Biochemist: The target is a glycosyltransferase 2-like domain-containing protein, with this sequence: MAQNGTQTDHRVTCIIPAYNEGPRIAAVLRVATAHALIDRVLVVDDGSSDTTAEIAAEFDRVEVIRLPENGGKTRAVATGLSRSNSPFVLLLDSDLTGLVNGDLAALILPVLDGRADIAISLRGNTPGIWKVLGLDYISGERMLRRDLIAAQLGELAELPPFGLEVWMNRICVALGARIAIVPWRRVASTSKNRKFGVIGGLKADMRMMGDLFRCIPPLQLLRQIIGMLQLRVQIAPTGRRRRRPGRRIFERN

The starting minibinder is: DDDDDDDDDDDYDDEDDLDDEEAEERFDELLEILLEIIDEIEAEKEQVRAEENDDDDEDHEEVLLELNLKAAFLAFRALKQLGEVNKERKRAN

The predicted pose of the binder on its target:
């Protein structure tokens, strides 16, 4: 229980792990560096062989950390966390398309305002199983208080590949974190399409589940998913219009 | 917005006349039931591990593999069921 509703340090560091994303990273950086709620943007270049680091370095307000060789997303994120001390952390993948200012605000504000401890995106191309559940278990776009994970940061460097999201989700469930799910209906991750093309949604879902079962046993995965679903909080829809004219929509915030 | 959606409060309640509170309660009950089932399966796995048998009939590794496959199948079914109930819950809102 780090801060009450009187927190005056609202600095947000955005950490963007990147590996061979030269063609795609500029679109994410344009939005992230222009966003008024983001104080620092750290791109952690995980040993790219293309122009990823050079493209990132051309943006104002972007700090680029170049790692000597590819060590994986988890190590890149751990590096960004060790090089920052902001009370709030925003994680963004480097390959997003369709991202706009309002999407970032929707993800940042529930946590910054103290209505949730972590906010997790639900993208337009989120795998179907997560869409139906209303929770993207492996989302790479998350806004959270740093102190949610601070006591556990030593574990992060020792995690196997693909363990970052499993690790964060375990912590959220163990601490009873309030989870806001934020729809990003027009945002997509390009690497899913590149890996499987524009077809094969079911095959992609099955392969994702197979990879996930290598990281966590099936019953523990189900237990975590259930725990996270129980921890979801409702956030008031900002600017959303209901189809019930003449009725005011009230929601406790 | 459409010109005629002014009284759509009733259009989404053709299933069971469940209100939002009842749909939310059904979803929460399903979550608790699934947690109980998970606990029972894990207890069965621990019982198999604790009852190691060194005769030549059977390797407990094969029994644990079978239980793990059943667990994966049940996890898929549970996720599908949660998804269906969650869709009805969201429509009731």
């Amino acid at each position: 229980m780090a801060q009450n509703g009187t927190q005056t340090d609202h600095r947000v560091t955005c950490i963007i792990p990147a590996y061979n994303e030269g063609p795609r990273i500029a679109a994410v950086l344009r939005v992230a560096t222009a966003h008024a709620l983001i104080d620092r943007v750290l791109v952690v270049d995980d040993g790219s062989s293309d122009t990823t680091a050079e493209i990132a370095a051309e943006f104002d307000r972007v700090e680029v950390i170049r790692l000597p060789e590819n060590g994986g997303k988890t190590r890149a994120v751990a590096t960004g966390l060790s090089r920052s001390n902001s009370p709030f952390v925003l994680l963004l993948d480097s390959d997003l398309t369709g991202l706009v200012n309002g999407d970032l605000a929707a993800l940042i504000l529930p946590v910054l305002d103290g209505r949730a401890d972590i906010a997790i995106s639900l993208r337009g191309n989120t795998p179907g199983i997560w869409k139906v559940l209303g929770l993207d278990y492996i989302s790479g776009e998350r806004m959270l208080r740093r102190d949610l994970i601070a006591a556990q940061l030593g574990e992060l460097a020792e995690l196997p590949p693909f363990g970052l999201e499993v690790w964060m989700n375990r912590i959220c469930v163990a601490l009873g974190a309030r989870i806001a799910i934020v729809p990003w209906r027009r945002v997509a991750s390009t690497s899913k399409n590149r890996k499987f093309g524009v077809i094969g949604g079911l095959k992609a879902d099955m392969r994702m589940m197979g990879d996930l079962f290598r990281c966590i046993p099936p019953l523990q995965l189900l237990r975590q998913i259930i725990g996270m679903l129980q921890l979801r909080v409702q956030i008031a829809p900002t600017g959303r219009r209901r189809r019930r004219p003449g009725r005011r929509i009230f929601e406790r915030n | 917005d459409d010109d005629d959606d002014d009284d759509d409060d009733d259009d989404y309640d053709d299933e069971d006349d469940l209100d939002d509170e009842e749909a939310e309660e059904r979803f929460d009950e399903l979550l608790e039931i699934l947690l109980e089932i998970i606990d029972e399966i894990e207890a069965e796995k621990e019982q198999v591990r604790a009852e190691e048998n060194d005769d030549d009939d059977e390797d407990h590794e094969e029994v644990l593999l079978e239980l793990n496959l059943k667990a994966a199948f049940l996890a898929f079914r549970a996720l599908k069921q949660l998804g269906e109930v969650n869709k009805e819950r969201k429509r009731a809102n």

Structural biologist: The structures are all modelled, so read every effect on binding as a prediction from them, not a measurement.

Biochemist: A71, in the binder's third helix, rests against target L219. If we make A71L, do we lose predicted affinity?

Structural biologist: Yes, it falls, and the complex cannot be modelled reliably. There is probably too little room for leucine. The starting design remains our template, the best design so far.

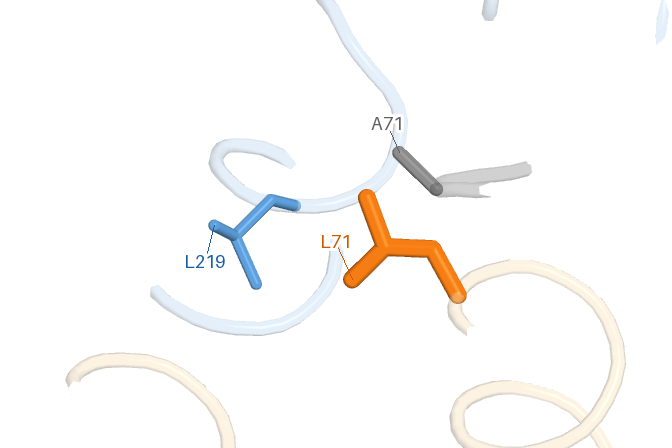
A71L beside target L219, with the old side chain gray, the new one orange and target residues blue. Each close-up shows one of several predicted models, with close polar atoms joined by dashes; some don't hold up in repeat predictions, and the text doesn't count them.

Biochemist: Binder D6 grazes target R244 and P245, D9 lies against R244, and I38, in the second helix, meets L219, L222 and R223. Does D6R/D9Y/I38Y improve binding in the model?

Structural biologist: No, predicted binding worsens, with no dependable placement. Tyrosine may crowd the site at 38, but removing acids near an arginine could also hurt.

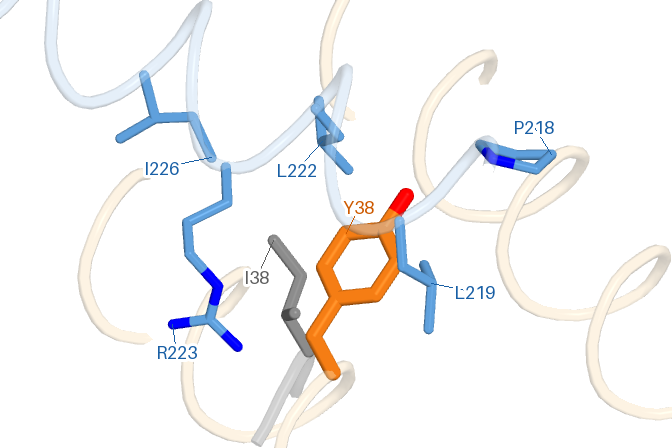
I38Y laid onto the earlier pose, with target P218, L219, L222, R223 and I226.

Biochemist: Back to the alanine against target L219: would ordering A71S give me a better binder?

Structural biologist: Yes, a better predicted binder, and our new template. Serine keeps the L219 contact while the pose shifts and binder L79 leaves target L133. A small residue seems to suit this spot, though the contacts don't explain the gain.

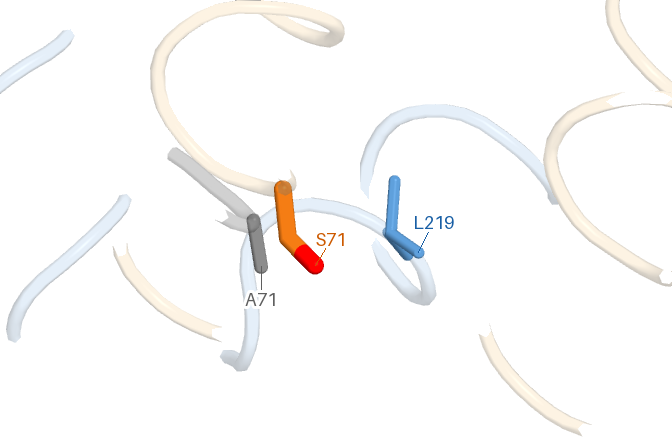
A71S beside target L219.

Biochemist: Binder D11 sits in a loop without a regular partner, while I38 touches target L219, L222 and R223. How does D11N/I38L fare against the template?

Structural biologist: Far worse in the prediction, with no trustworthy complex. Leucine branches differently from isoleucine, so exact shape may matter at 38, although D11N could share the blame.

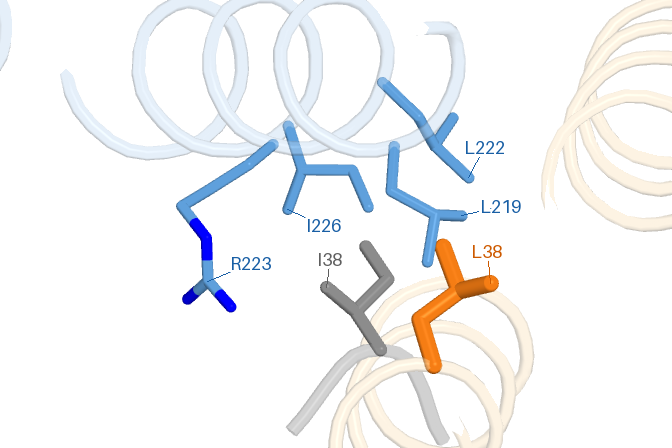
I38L laid onto the earlier pose, with target L219, L222, R223 and I226.

Biochemist: Binder D10 brushes target R252, L34 contacts I226, and N86 hydrogen-bonds to the backbone of V132 and L133. Does D10S/L34F/N86F cost us affinity?

Structural biologist: Yes, predicted affinity drops sharply and the placement becomes uncertain. Phenylalanine cannot make asparagine's side-chain hydrogen bonds and may be too bulky at 34, but these effects aren't separated.

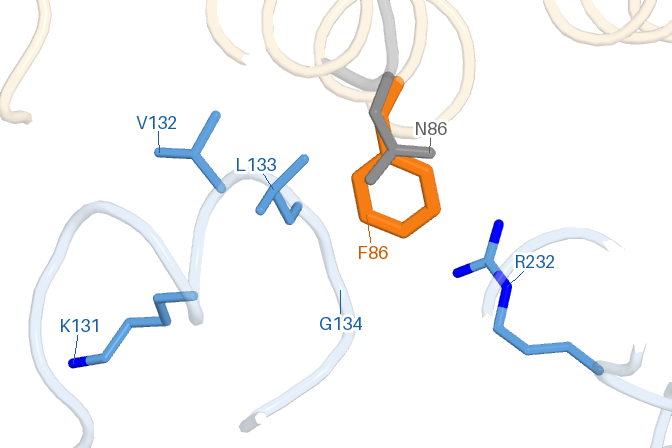
N86F laid onto the earlier pose, with target K131, V132, L133, G134 and R232.

Biochemist: D20, in the binder's second helix, forms a salt bridge with target R242. Does D20E improve binding?

Structural biologist: No, it's predicted to be roughly neutral, so the template stands. The pose shifts and the longer acid finds no lasting partner, suggesting that this bridge contributes little.

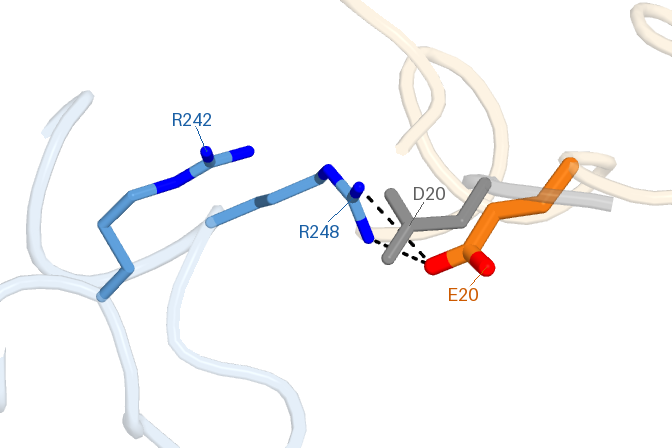
D20E with target R242 and R248.

Biochemist: Binder A72 sits against target P218. Would A72T be a better binder to order?

Structural biologist: No, the model rates it equivalent, and we keep alanine. Threonine only skims P218, while in the shifted pose binder F27 reaches target L229. A modest increase in size appears tolerable here.

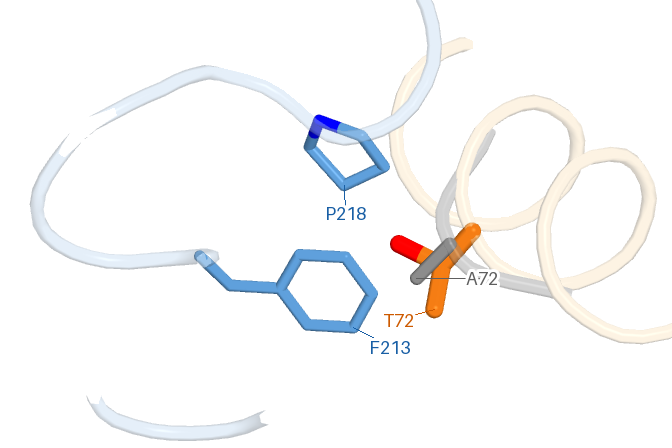
A72T with target F213 and P218.

Biochemist: D8, in a binder loop, just reaches target N253, and D16 has no consistent contact. How does D8H/D16Y compare?

Structural biologist: About equally in the prediction, so we leave it. The pose moves, H8 makes a backbone hydrogen bond with target R244, binder F27 again meets L229, and Y16 stays unengaged. Extra contacts need not bring a gain.

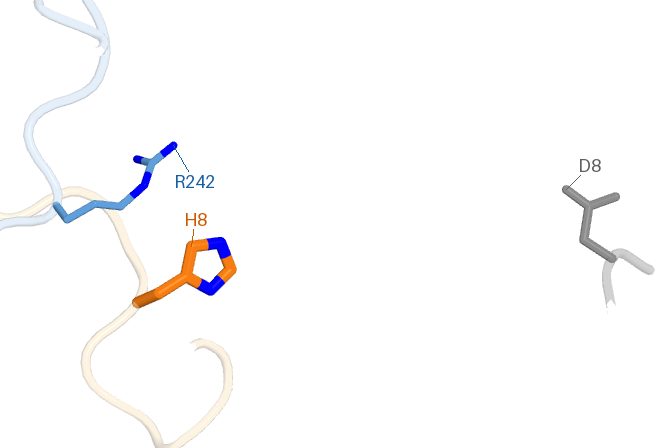
D8H with target R242, the old binder laid onto the new pose.

Biochemist: At the binder's C-terminus, K90 grazes target G134, A92 has no regular partner, and N93 brushes R242. Do we lose affinity with K90E/A92L/N93Q?

Structural biologist: No, we gain predicted affinity, and this becomes the template. E90 still grazes G134, while L92 and Q93 hold no contact. As the pose adjusts, binder F27 meets target L229, N86 settles against L133, and K87 leaves V132. Swapping lysine for glutamate may suit the target's many arginines, but no single mutation can be credited.

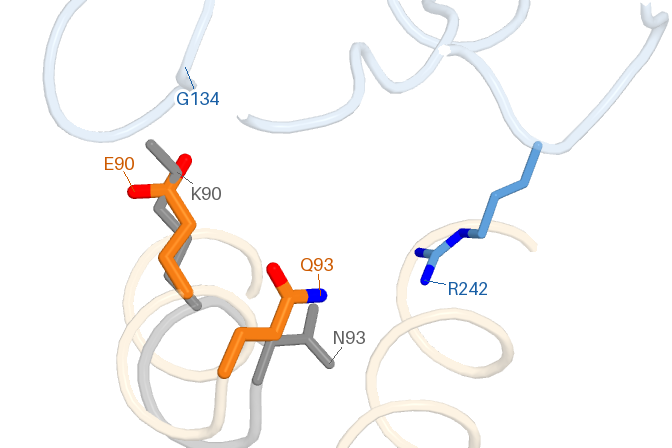
N93Q and K90E with target G134 and R242.

Biochemist: In the binder's second helix, D13 lacks a steady partner and L31 lies against target I226 and L229. Does D13E/L31Q improve binding?

Structural biologist: Yes, in the prediction, and both mutations join the template. E13 reaches target R248, while Q31 keeps I226 and hydrogen-bonds to Q230. The pose shifts, binder F76 gains target I129, and L82 loses L133. Glutamine plausibly suits the edge of a hydrophobic patch, with its carbon stem against isoleucine and its amide beside a polar neighbor.

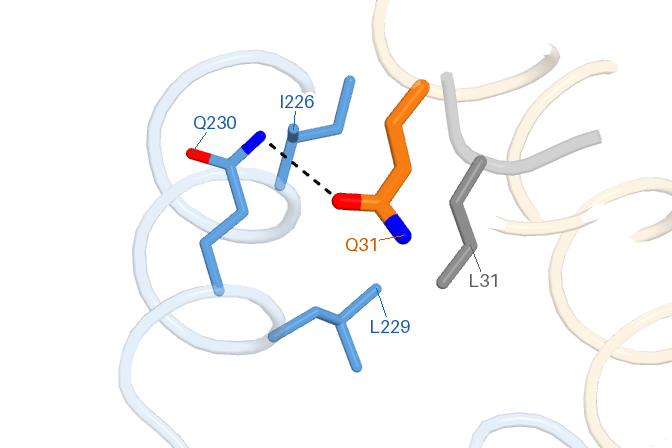
L31Q with target I226, L229 and Q230.

Biochemist: Binder R91 makes no sustained contact with the target. Would ordering R91A get me a better binder?

Structural biologist: No, an equivalent one by prediction, so arginine stays. Alanine doesn't engage the target either, which probably explains the indifference.

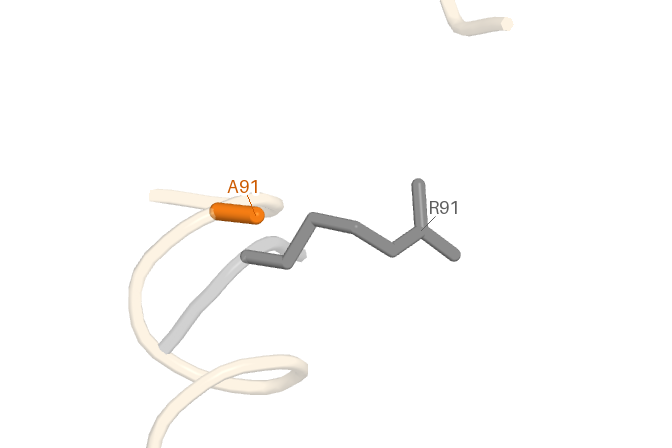
R91A, with no target residue close enough to draw.

Biochemist: Now pair that with a mutation at binder A75, which nestles against target F213 and P218. How does A75L/R91A fare?

Structural biologist: It's predicted to fare worse. L75 keeps those partners and adds target L222, which binder L74 also reaches. But the pose shifts, and binder A72, F76 and L79 lose target P218, M206 and W130, respectively. Since R91A alone is neutral, leucine is the likely cause, wedging its neighbors away.

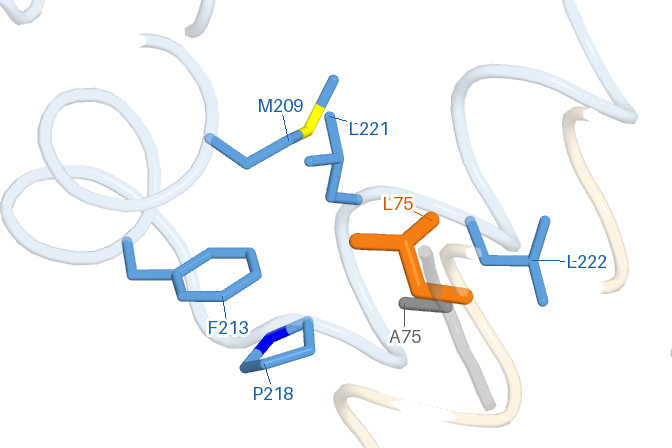
A75L with target M209, F213, P218, L221 and L222.

Biochemist: Binder L79 sits among target I129, W130, M209, L222 and I225, while R89 lies near the like-charged R232. If we make L79Y/R89W, does affinity fall?

Structural biologist: Yes, predicted affinity falls steeply, and no convincing complex emerges. Tyrosine's bulk and hydroxyl may fit poorly in that hydrophobic pocket, outweighing any relief of charge repulsion, though tryptophan could itself be harmful.

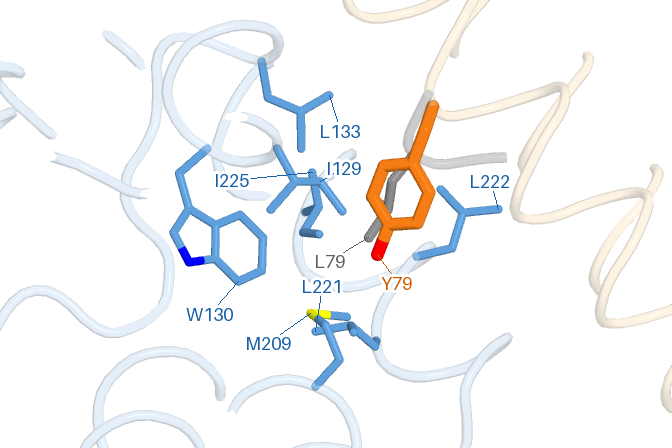
L79Y with target I129, W130, L133, M209, L221, L222 and I225.

Biochemist: Binder E13 touches target R248, and D16 remains unengaged. Does E13I/D16P improve binding?

Structural biologist: No, the predicted effect is about neutral, and the template stays. Neither new residue holds a contact, so R248 looks dispensable. That hints that L31Q matters more than D13E, without proving it.

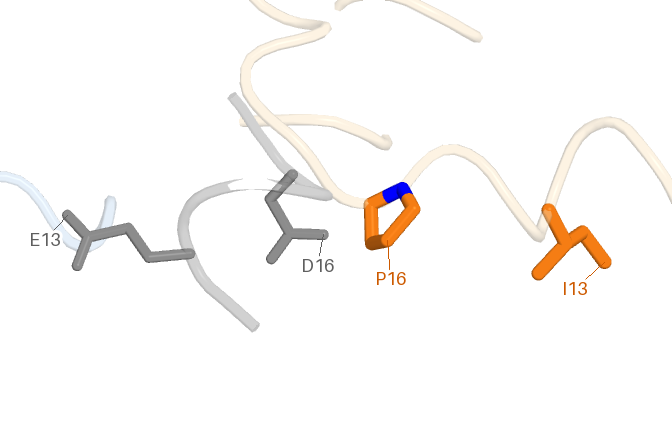
E13I and D16P, the old binder laid onto the new pose, with no target residue close enough to draw.

Biochemist: Binder D4 and E24, in the first and second helices, have no lasting target partners. Would D4Q/E24D be a better one to order?

Structural biologist: No, it's expected to bind equivalently, so we pass. Both replacements stay polar and unengaged, and probably leave the interface undisturbed.

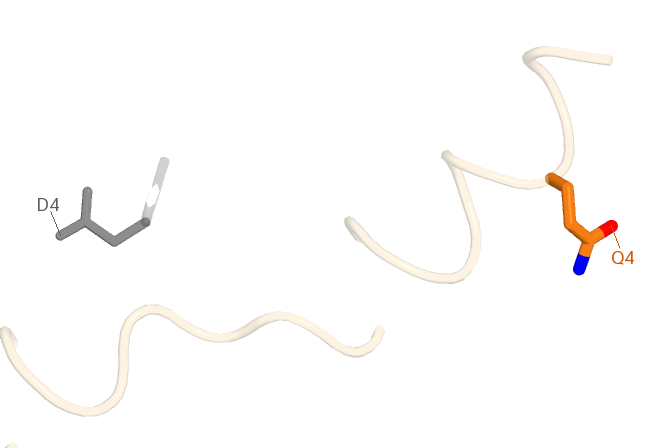
D4Q, the old binder laid onto the new pose, with no target residue close enough to draw.

Biochemist: Binder D55, in a loop, and E61, in the third helix, make no regular contacts, while A75 meets target F213 and P218. How does D55G/E61R/A75L compare with the template?

Structural biologist: Far worse by prediction, with no reliable binding position. Crowding at 75 is again plausible. The larger loss suggests that added loop flexibility or the charge reversal also hurts, though the contacts can't show it.

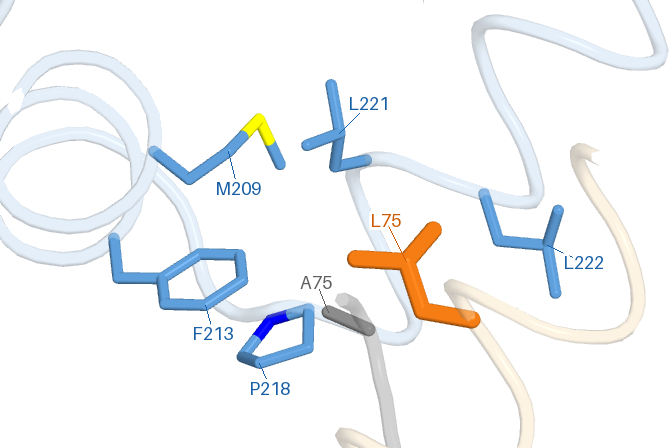
A75L in this variant, with target M209, F213, P218, L221 and L222.

Biochemist: Which design comes out best overall?

Structural biologist: The one carrying D13E/L31Q/A71S/K90E/A92L/N93Q. It has a confidently modelled interface and is predicted to bind far better than the starting design.

Its sequence is: DDDDDDDDDDDYEDEDDLDDEEAEERFDELQEILLEIIDEIEAEKEQVRAEENDDDDEDHEEVLLELNLKSAFLAFRALKQLGEVNKERERLQ

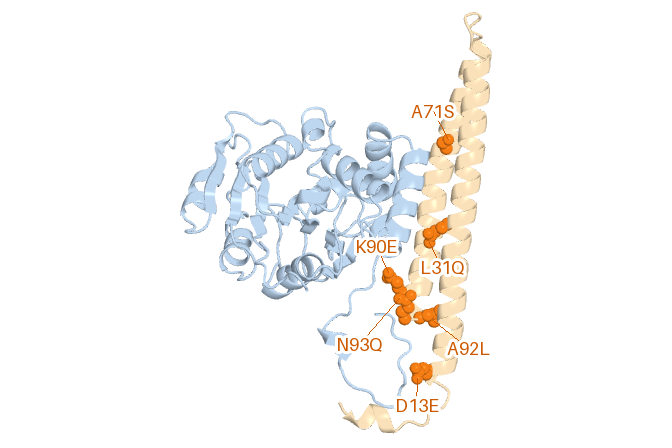
The whole final complex, with the target pale blue, the binder pale orange and side chains that differ from the start as orange spheres.

Biochemist: What does this target want from a binder?

Structural biologist: The predictions favor two helices fitted closely to its hydrophobic surface. On the binder's second helix, nonpolar F27, L34, L35, I38 and I41 cover target L219, L222, I226 and L229. Polar residues line the edge, with Q31 bonding to target Q230 and D39 pairing with R223.

On the third helix, the models favor small side chains, serine at 71 and alanine at 75, against target L219, P218 and F213. Binder F76 and L79 supply hydrophobic bulk around target I129, W130 and M209, and N86 offers an amide to the backbone of V132 and L133.

Avoid leucine at binder positions 71 and 75. Be wary of aromatics at 34, 38, 79 and 86, and even leucine at 38, although those predicted losses all come with other mutations. Peripheral contacts with target R242 and R248 appear to matter much less than a close fit in the core.